Editing a nanobody against a Balneolaceae beta barrel

The target is a Balneolaceae protein containing a transferrin-binding protein B C-lobe/N-lobe beta barrel domain: MPSSFFAQQSQEAQTLKGRIVAQVSQEDMKIIDVGDVSGHSVMLLRAKGLAFLENGEVAEVTATEIIDDINGNATYWGYEILTFEDGSTVANKFEGNSTTSRDGKFVDFEGTFTYTQGTGRFAGIEGSGTHEGRNYASSGAGFYVNFEGTFTLSSN

The starting binder is a 121-residue nanobody: EVQLVESGGGLVQPGGSLRLSCAASGRTSIVNYYGWFRQAPGKGRELVASINTGDGDTYYPDSVEGRFTISRDNAKRMVYLQMNSLRAEDTAVYYCAALVGGGRGGGKDYWGQGTQVTVSS

A model of the two together, with the target as the first chain:
């Protein structure tokens, strides 16, 4: 393939893998009843926490999530930003599905994400990944997310 | 918001029965599950029954299965816990809870003040 088709070849794929531990800002949570069927609500929320990367790095996490819930089973989507200690950032758009445990105590979720923006050492980030985790809903202790993303960095 | 008020606690002999009631008010249409929890002195809070508001599915841990029954009257916005064959180890403060959940971060719960159940000979 001539290089003009792909003005530059992608860099070798890299991985960001780790665990996020986060809590929701209860004062920022909005819940609106849809009114079409029992137990159908839409929610907007903000979460903050830390991401612990496999390489030992720690990043601050903020997330904005929209949830379409019917009786504890939901689809969701949102945006998530990791801010590293050197000031570099990486953002993603995530989406997924969740189910509430039979006893109502836990919400288990899984989904995918796509990197949308990067700064600093992540400038030009392109890639995607998967996530899964659990919210300790009945206790209010927060939630964790296990994630793995694969990305390349485009030349500026 | 959701408010919950429990009633029906009291003193009962082993082998006896008791029925707890929980009156729910406020934005109850957003509630996914109602549950009964209990906390004995020196112990953590333990779920003893739950019911899904959509399909009516119920859950009981082994410690109370076959003895406790959760039910609800949607028209009256009431949740009940029928407790049969009571034992000394069932002595605890019982709490009604309403759970709104979903998504990665969408867990929220509401709690009543609790009602004391004492089983003694």
């Amino acid at each position: 393939m001539p290089s003009s088709f792909f003005a530059q070849q992608s860099q070798e794929a890299q991985t960001l893998k780790g665990r996020i531990v986060a809590q929701v800002s209860q004062e920022d949570m909005k819940i609106i009843d849809v009114g079409d069927v029992s137990g159908h609500s839409v929610m907007l929320l903000r979460a903050k926490g830390l991401a612990f990367l496999e390489n030992g790095e720690v990043a601050e996490v903020t997330a904005t999530e929209i949830i379409d819930d019917i009786n504890g089973n939901a689809t969701y989507w949102g945006y998530e930003i990791l801010t590293f200690e050197d000031g570099s950032t990486v953002a993603n758009k995530f989406e997924g599905n969740s189910t509430t445990s039979r006893d109502g105590k836990f919400v288990d979720f899984e989904g995918t994400f796509t990197y949308t923006q990067g700064t600093g050492r992540f400038a030009g980030i392109e890639g995607s990944g998967t996530h899964e985790g659990r919210n300790y809903a009945s206790s209010g202790a927060g939630f964790y997310v296990n994630f793995e993303g694969t990305f390349t960095l485009s030349s500026n | 918001e959701v408010q919950l008020v429990e009633s029906g606690g009291g003193l009962v002999q082993p082998g006896g029965s008791l029925r707890l009631s929980c009156a729910a008010s406020g934005r109850t249409s957003i509630v996914n599950y109602y549950g009964w929890f209990r906390q004995a002195p020196g112990k953590g809070r333990e779920l003893v029954a739950s019911i899904n508001t959509g399909d009516g599915d119920t859950y009981y841990p082994d410690s109370v299965e076959g003895r406790f029954t959760i039910s609800r009257d949607n028209a009256k916005r009431m949740v009940y816990l029928q407790m049969n064959s009571l034992r000394a180890e069932d002595t605890a403060v019982y709490y009604c809870a309403a759970l709104v959940g979903g998504g990665r971060g969408g867990g929220k719960d509401y709690w009543g003040q609790g009602t004391q159940v004492t089983v003694s000979s």

The site spans barrel strands bearing acidic residues (D33, E65, D69) and hydrophobic ones (I31, Y76, F94, F109), plus loops around N71, R102 and N135. Numbering is sequential along each chain, not an antibody scheme. Every structure and binding effect here is a computational prediction, not a measurement. Each candidate edits the baseline, the best binder so far.

1. If S50→H is made in CDR2, the binder is predicted to bind worse. Serine only grazes the target's R102 and D103, while histidine packs against both and hydrogen-bonds to R102's backbone. These added contacts don't explain the decline, and the baseline stays.

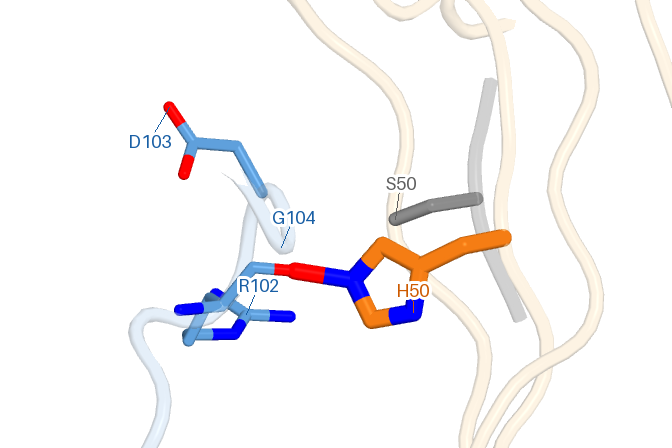
S50→H beside target R102, D103 and G104, with the old side chain gray, the new one orange and target residues blue. Dashes in these pictures mark polar contacts in a single prediction; only those that persist from model to model count as bonds in the text.

2. Here is the call for Y33→F + R104→F, in CDR1 and CDR3: predicted binding is down. F33 still rests on target T100 and G104 but loses tyrosine's hydrogen bond to the S101 backbone. F104 keeps arginine's place against target Y76, F94 and F109 but cannot form its salt bridge to E80. Either loss could matter.

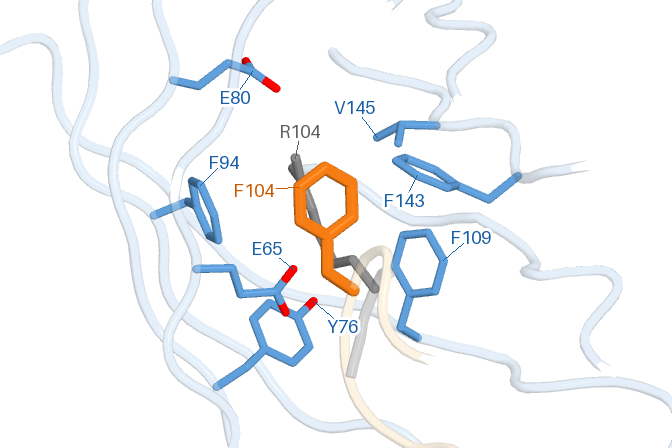
R104→F among target E65, Y76, E80, F94 and F109.

3. Consider Y33→L + R104→Y. Relative to the baseline, predicted affinity is sharply lowered. Leucine hardly reaches the target loop that Y33 packed against. Y104 hydrogen-bonds to target E80, but a neutral hydroxyl may be a poor substitute for a positive charge there.

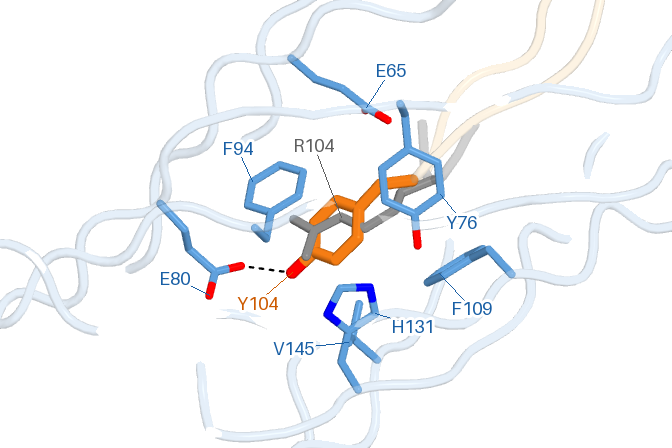
R104→Y with target E65, Y76, E80 and F94.

4. If R104→G + G107→P is made in CDR3, the binder is expected to bind far worse. The model cannot place it confidently, so there are no new contacts to read. Removing arginine's side chain and stiffening the loop with proline are both plausible causes.

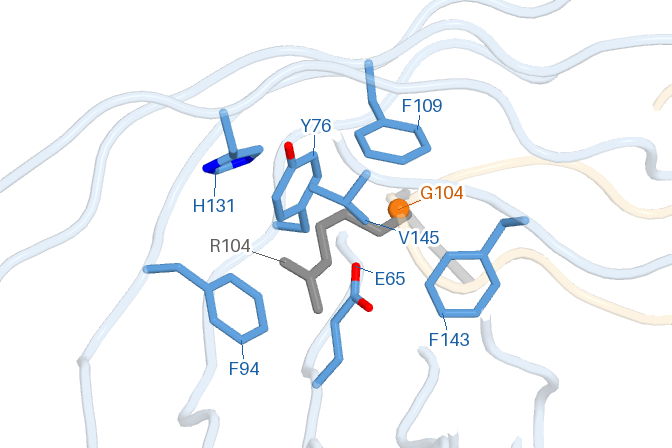
R104→G with target E65, Y76, F94 and F109.

5. The call for R27→K in CDR1: predicted binding is flat. Lysine keeps arginine's hydrogen bond to the backbone of target I31, suggesting that either long, basic donor serves. The baseline retains arginine.

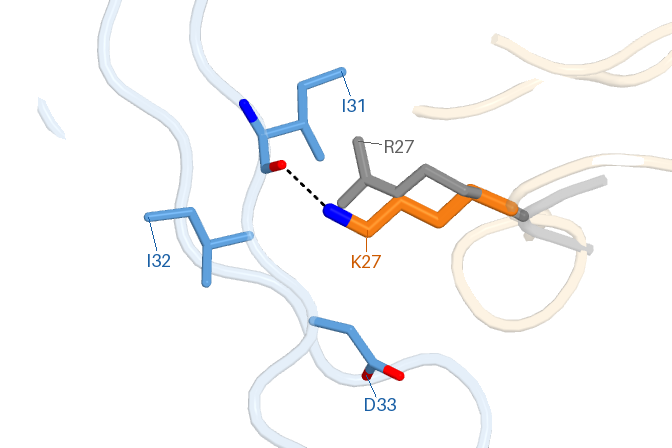
R27→K beside target I31, I32 and D33.

6. Consider G107→T in CDR3. Modelled affinity is raised. Glycine barely meets the target, whereas threonine packs on its V107 and A137 and hydrogen-bonds to N135. A methyl and a hydroxyl seem well matched to this partly greasy, partly polar patch. This becomes the baseline.

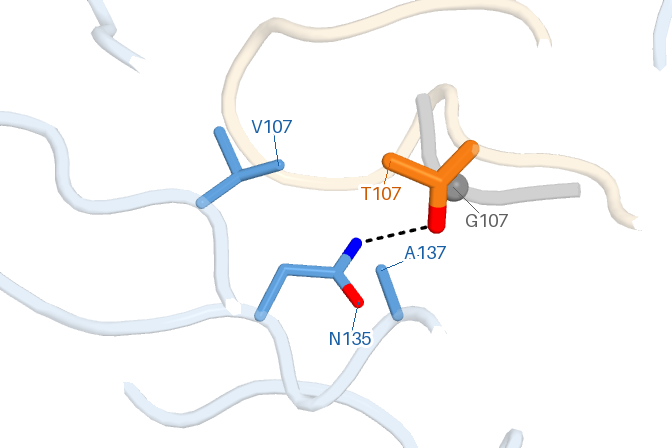
G107→T with target V107, N135 and A137.

7. If Y33→F + K108→Y is made, in CDR1 and CDR3, the binder is predicted to bind better. F33 again keeps its packing and gives up the bond to target S101. K108 lay against target Q26 and M29; tyrosine instead packs on G104, A137 and S138 and hydrogen-bonds to G104's backbone. Those new contacts may help, though neither edit is tested alone. Both join the baseline.

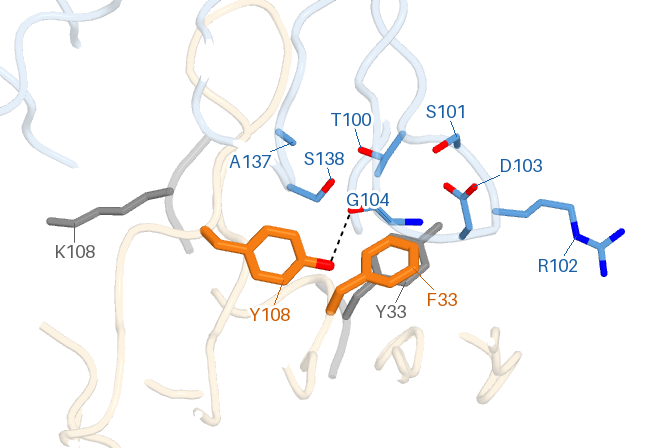
Y33→F + K108→Y with target T100, S101, G104, A137 and S138.

8. For S29→V + Y108→F, in CDR1 and CDR3, the computed call is that binding is far down. Valine loses serine's hydrogen bond to target D33. F108, lacking the hydroxyl, leaves target G104 for M29, I31, M43 and L45, and the binder's pose shifts. Either hydroxyl may have helped hold it in place.

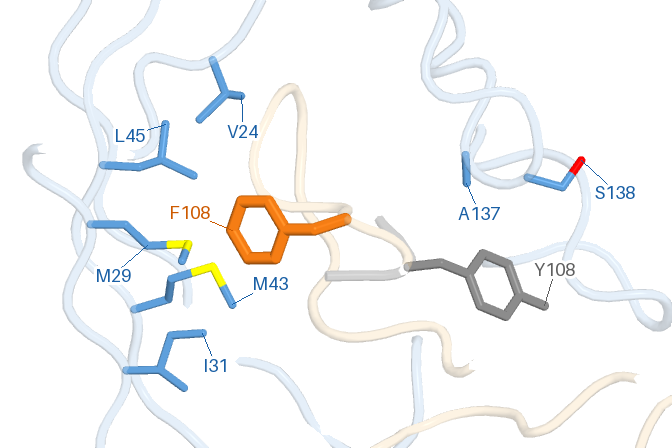
Y108→F with target M29, I31, M43, L45, A137 and S138.

9. Consider G54→F + D57→G in CDR2. Predicted affinity is raised. Phenylalanine packs against target N71, which glycine only brushed, while G57 gives up aspartate's salt bridge to target R102. The ring's added surface may outweigh that loss, but the edits' shares can't be separated. Both are carried forward.

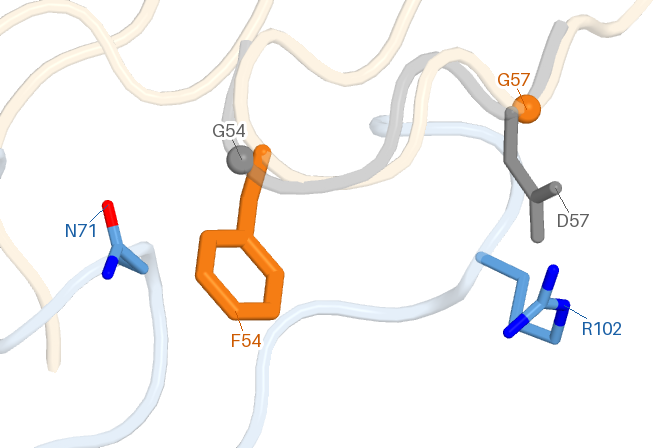
G54→F + D57→G with target N71 and R102.

10. If L99→F + G105→R is made in CDR3, the binder is expected to bind far worse. F99 extends leucine's contact with target G104 to T100 and A137. R105 presses on target V24 and L45, which glycine scarcely touched, and several CDR1 contacts vanish. Added bulk, or a charge against hydrophobic residues, may be responsible.

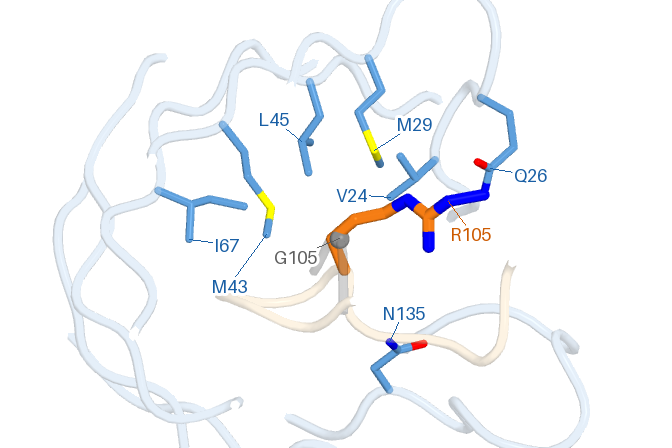
G105→R near target V24, M43, L45 and I67.

11. Here is the call for G102→S + R104→P in CDR3: predicted binding is down. Where glycine made little contact, serine hydrogen-bonds to target S98 and the G72 backbone. Proline loses the salt bridge that arginine makes to target E65 in this baseline, along with its packing on F109. Those losses may outweigh serine's gains.

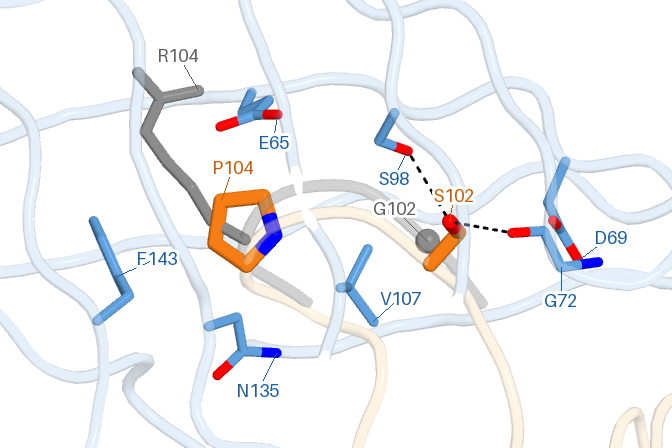
G102→S + R104→P with target E65, G72, S98, N135 and F143.

12. Consider V100→A + G102→N in CDR3. Computed affinity is greatly lowered. Alanine largely loses valine's packing on target I31, while asparagine adds hydrogen bonds to target D69, S98 and G72. The missing hydrophobic contact could be costly, or position 102 may need glycine's flexibility.

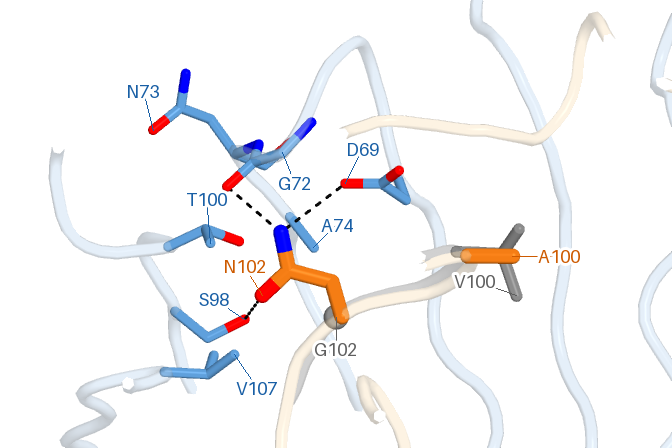
V100→A + G102→N with target D69, G72, A74 and S98.

13. If G101→K + R104→M is made in CDR3, the binder is predicted to bind far worse. Lysine sets a charged side chain against the target's hydrophobic M43 and L45, replacing a glycine that hardly touched. Methionine packs on target Y76, F94 and F109 but forfeits the E65 salt bridge. Both edits plausibly mismatch their surroundings.

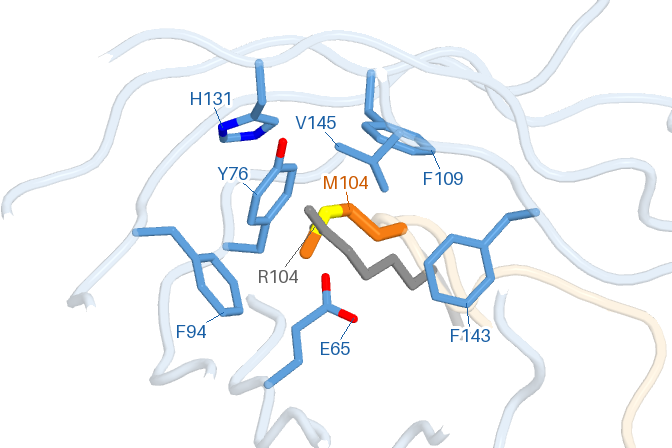
R104→M among target E65, Y76, F94 and F109.

14. The call for S29→A in CDR1: modelled binding is down. Alanine loses the hydrogen bond to target D33 and the backbone pairing with G39. As the only edit, it suggests that serine's hydroxyl matters.

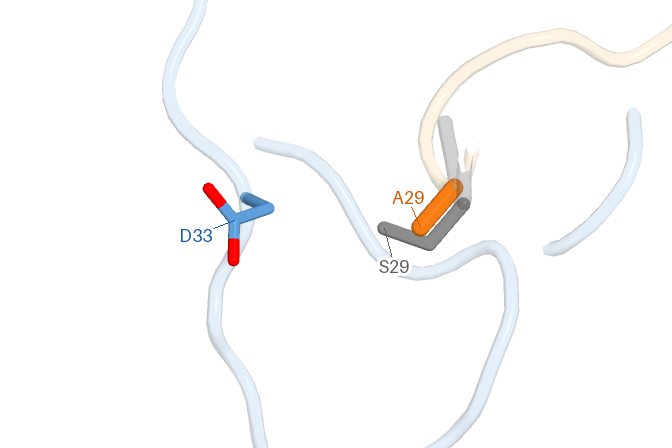
S29→A beside target D33.

15. Consider S29→R + Y110→F, in CDR1 and CDR3. Predicted affinity is neither raised nor lowered. Arginine trades serine's hydrogen bond to target D33 for a salt bridge, keeps the G39 pairing and bonds to V37's backbone. F110 has no steady contact, and tyrosine had little to lose. D33 seems to accept either partner, and the baseline stands.

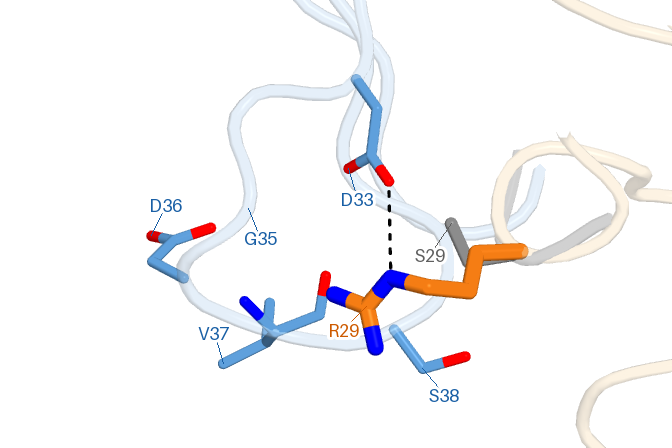
S29→R with target D33 and V37.

The best design is candidate 9, which carries Y33→F + G54→F + D57→G + G107→T + K108→Y and is predicted to bind far better than the start: EVQLVESGGGLVQPGGSLRLSCAASGRTSIVNFYGWFRQAPGKGRELVASINTFDGGTYYPDSVEGRFTISRDNAKRMVYLQMNSLRAEDTAVYYCAALVGGGRGGTYDYWGQGTQVTVSS

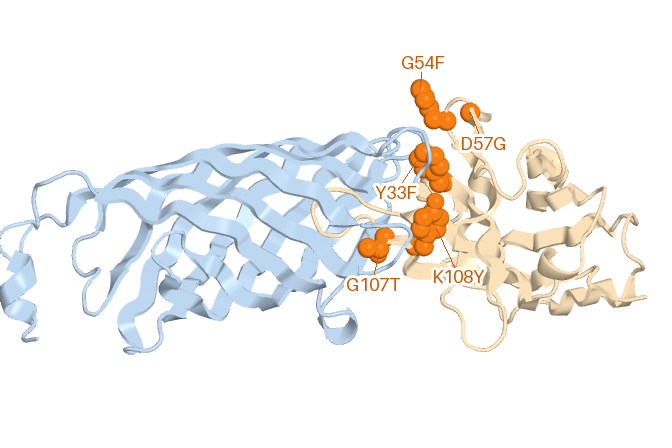
The final complex, with the target pale blue, the binder pale orange and the changed side chains as orange spheres.

So what does this target want? In CDR3, the predictions favor arginine at binder position 104, whose long side chain can lie against aromatic residues while its charge meets a glutamate. Every candidate replacing it fares worse, though each also carries another edit. They favor threonine at 107, although its contacts are not steady in the final model, and tyrosine at 108, facing the target's G104, A137 and S138.

In CDR1, the models favor a basic residue at 27, a hydrogen-bond donor at 29 for target D33, and an aromatic ring at 33, with I30 and N32 providing further contacts. In CDR2, they favor serine over histidine at 50, and phenylalanine at 54 together with glycine at 57.

The paired edits suggest keeping the binder's L99, V100 and glycines at 101, 102 and 105, and avoiding charges against the target's V24, M43 and L45. Extra contacts alone are no guarantee of better predicted binding.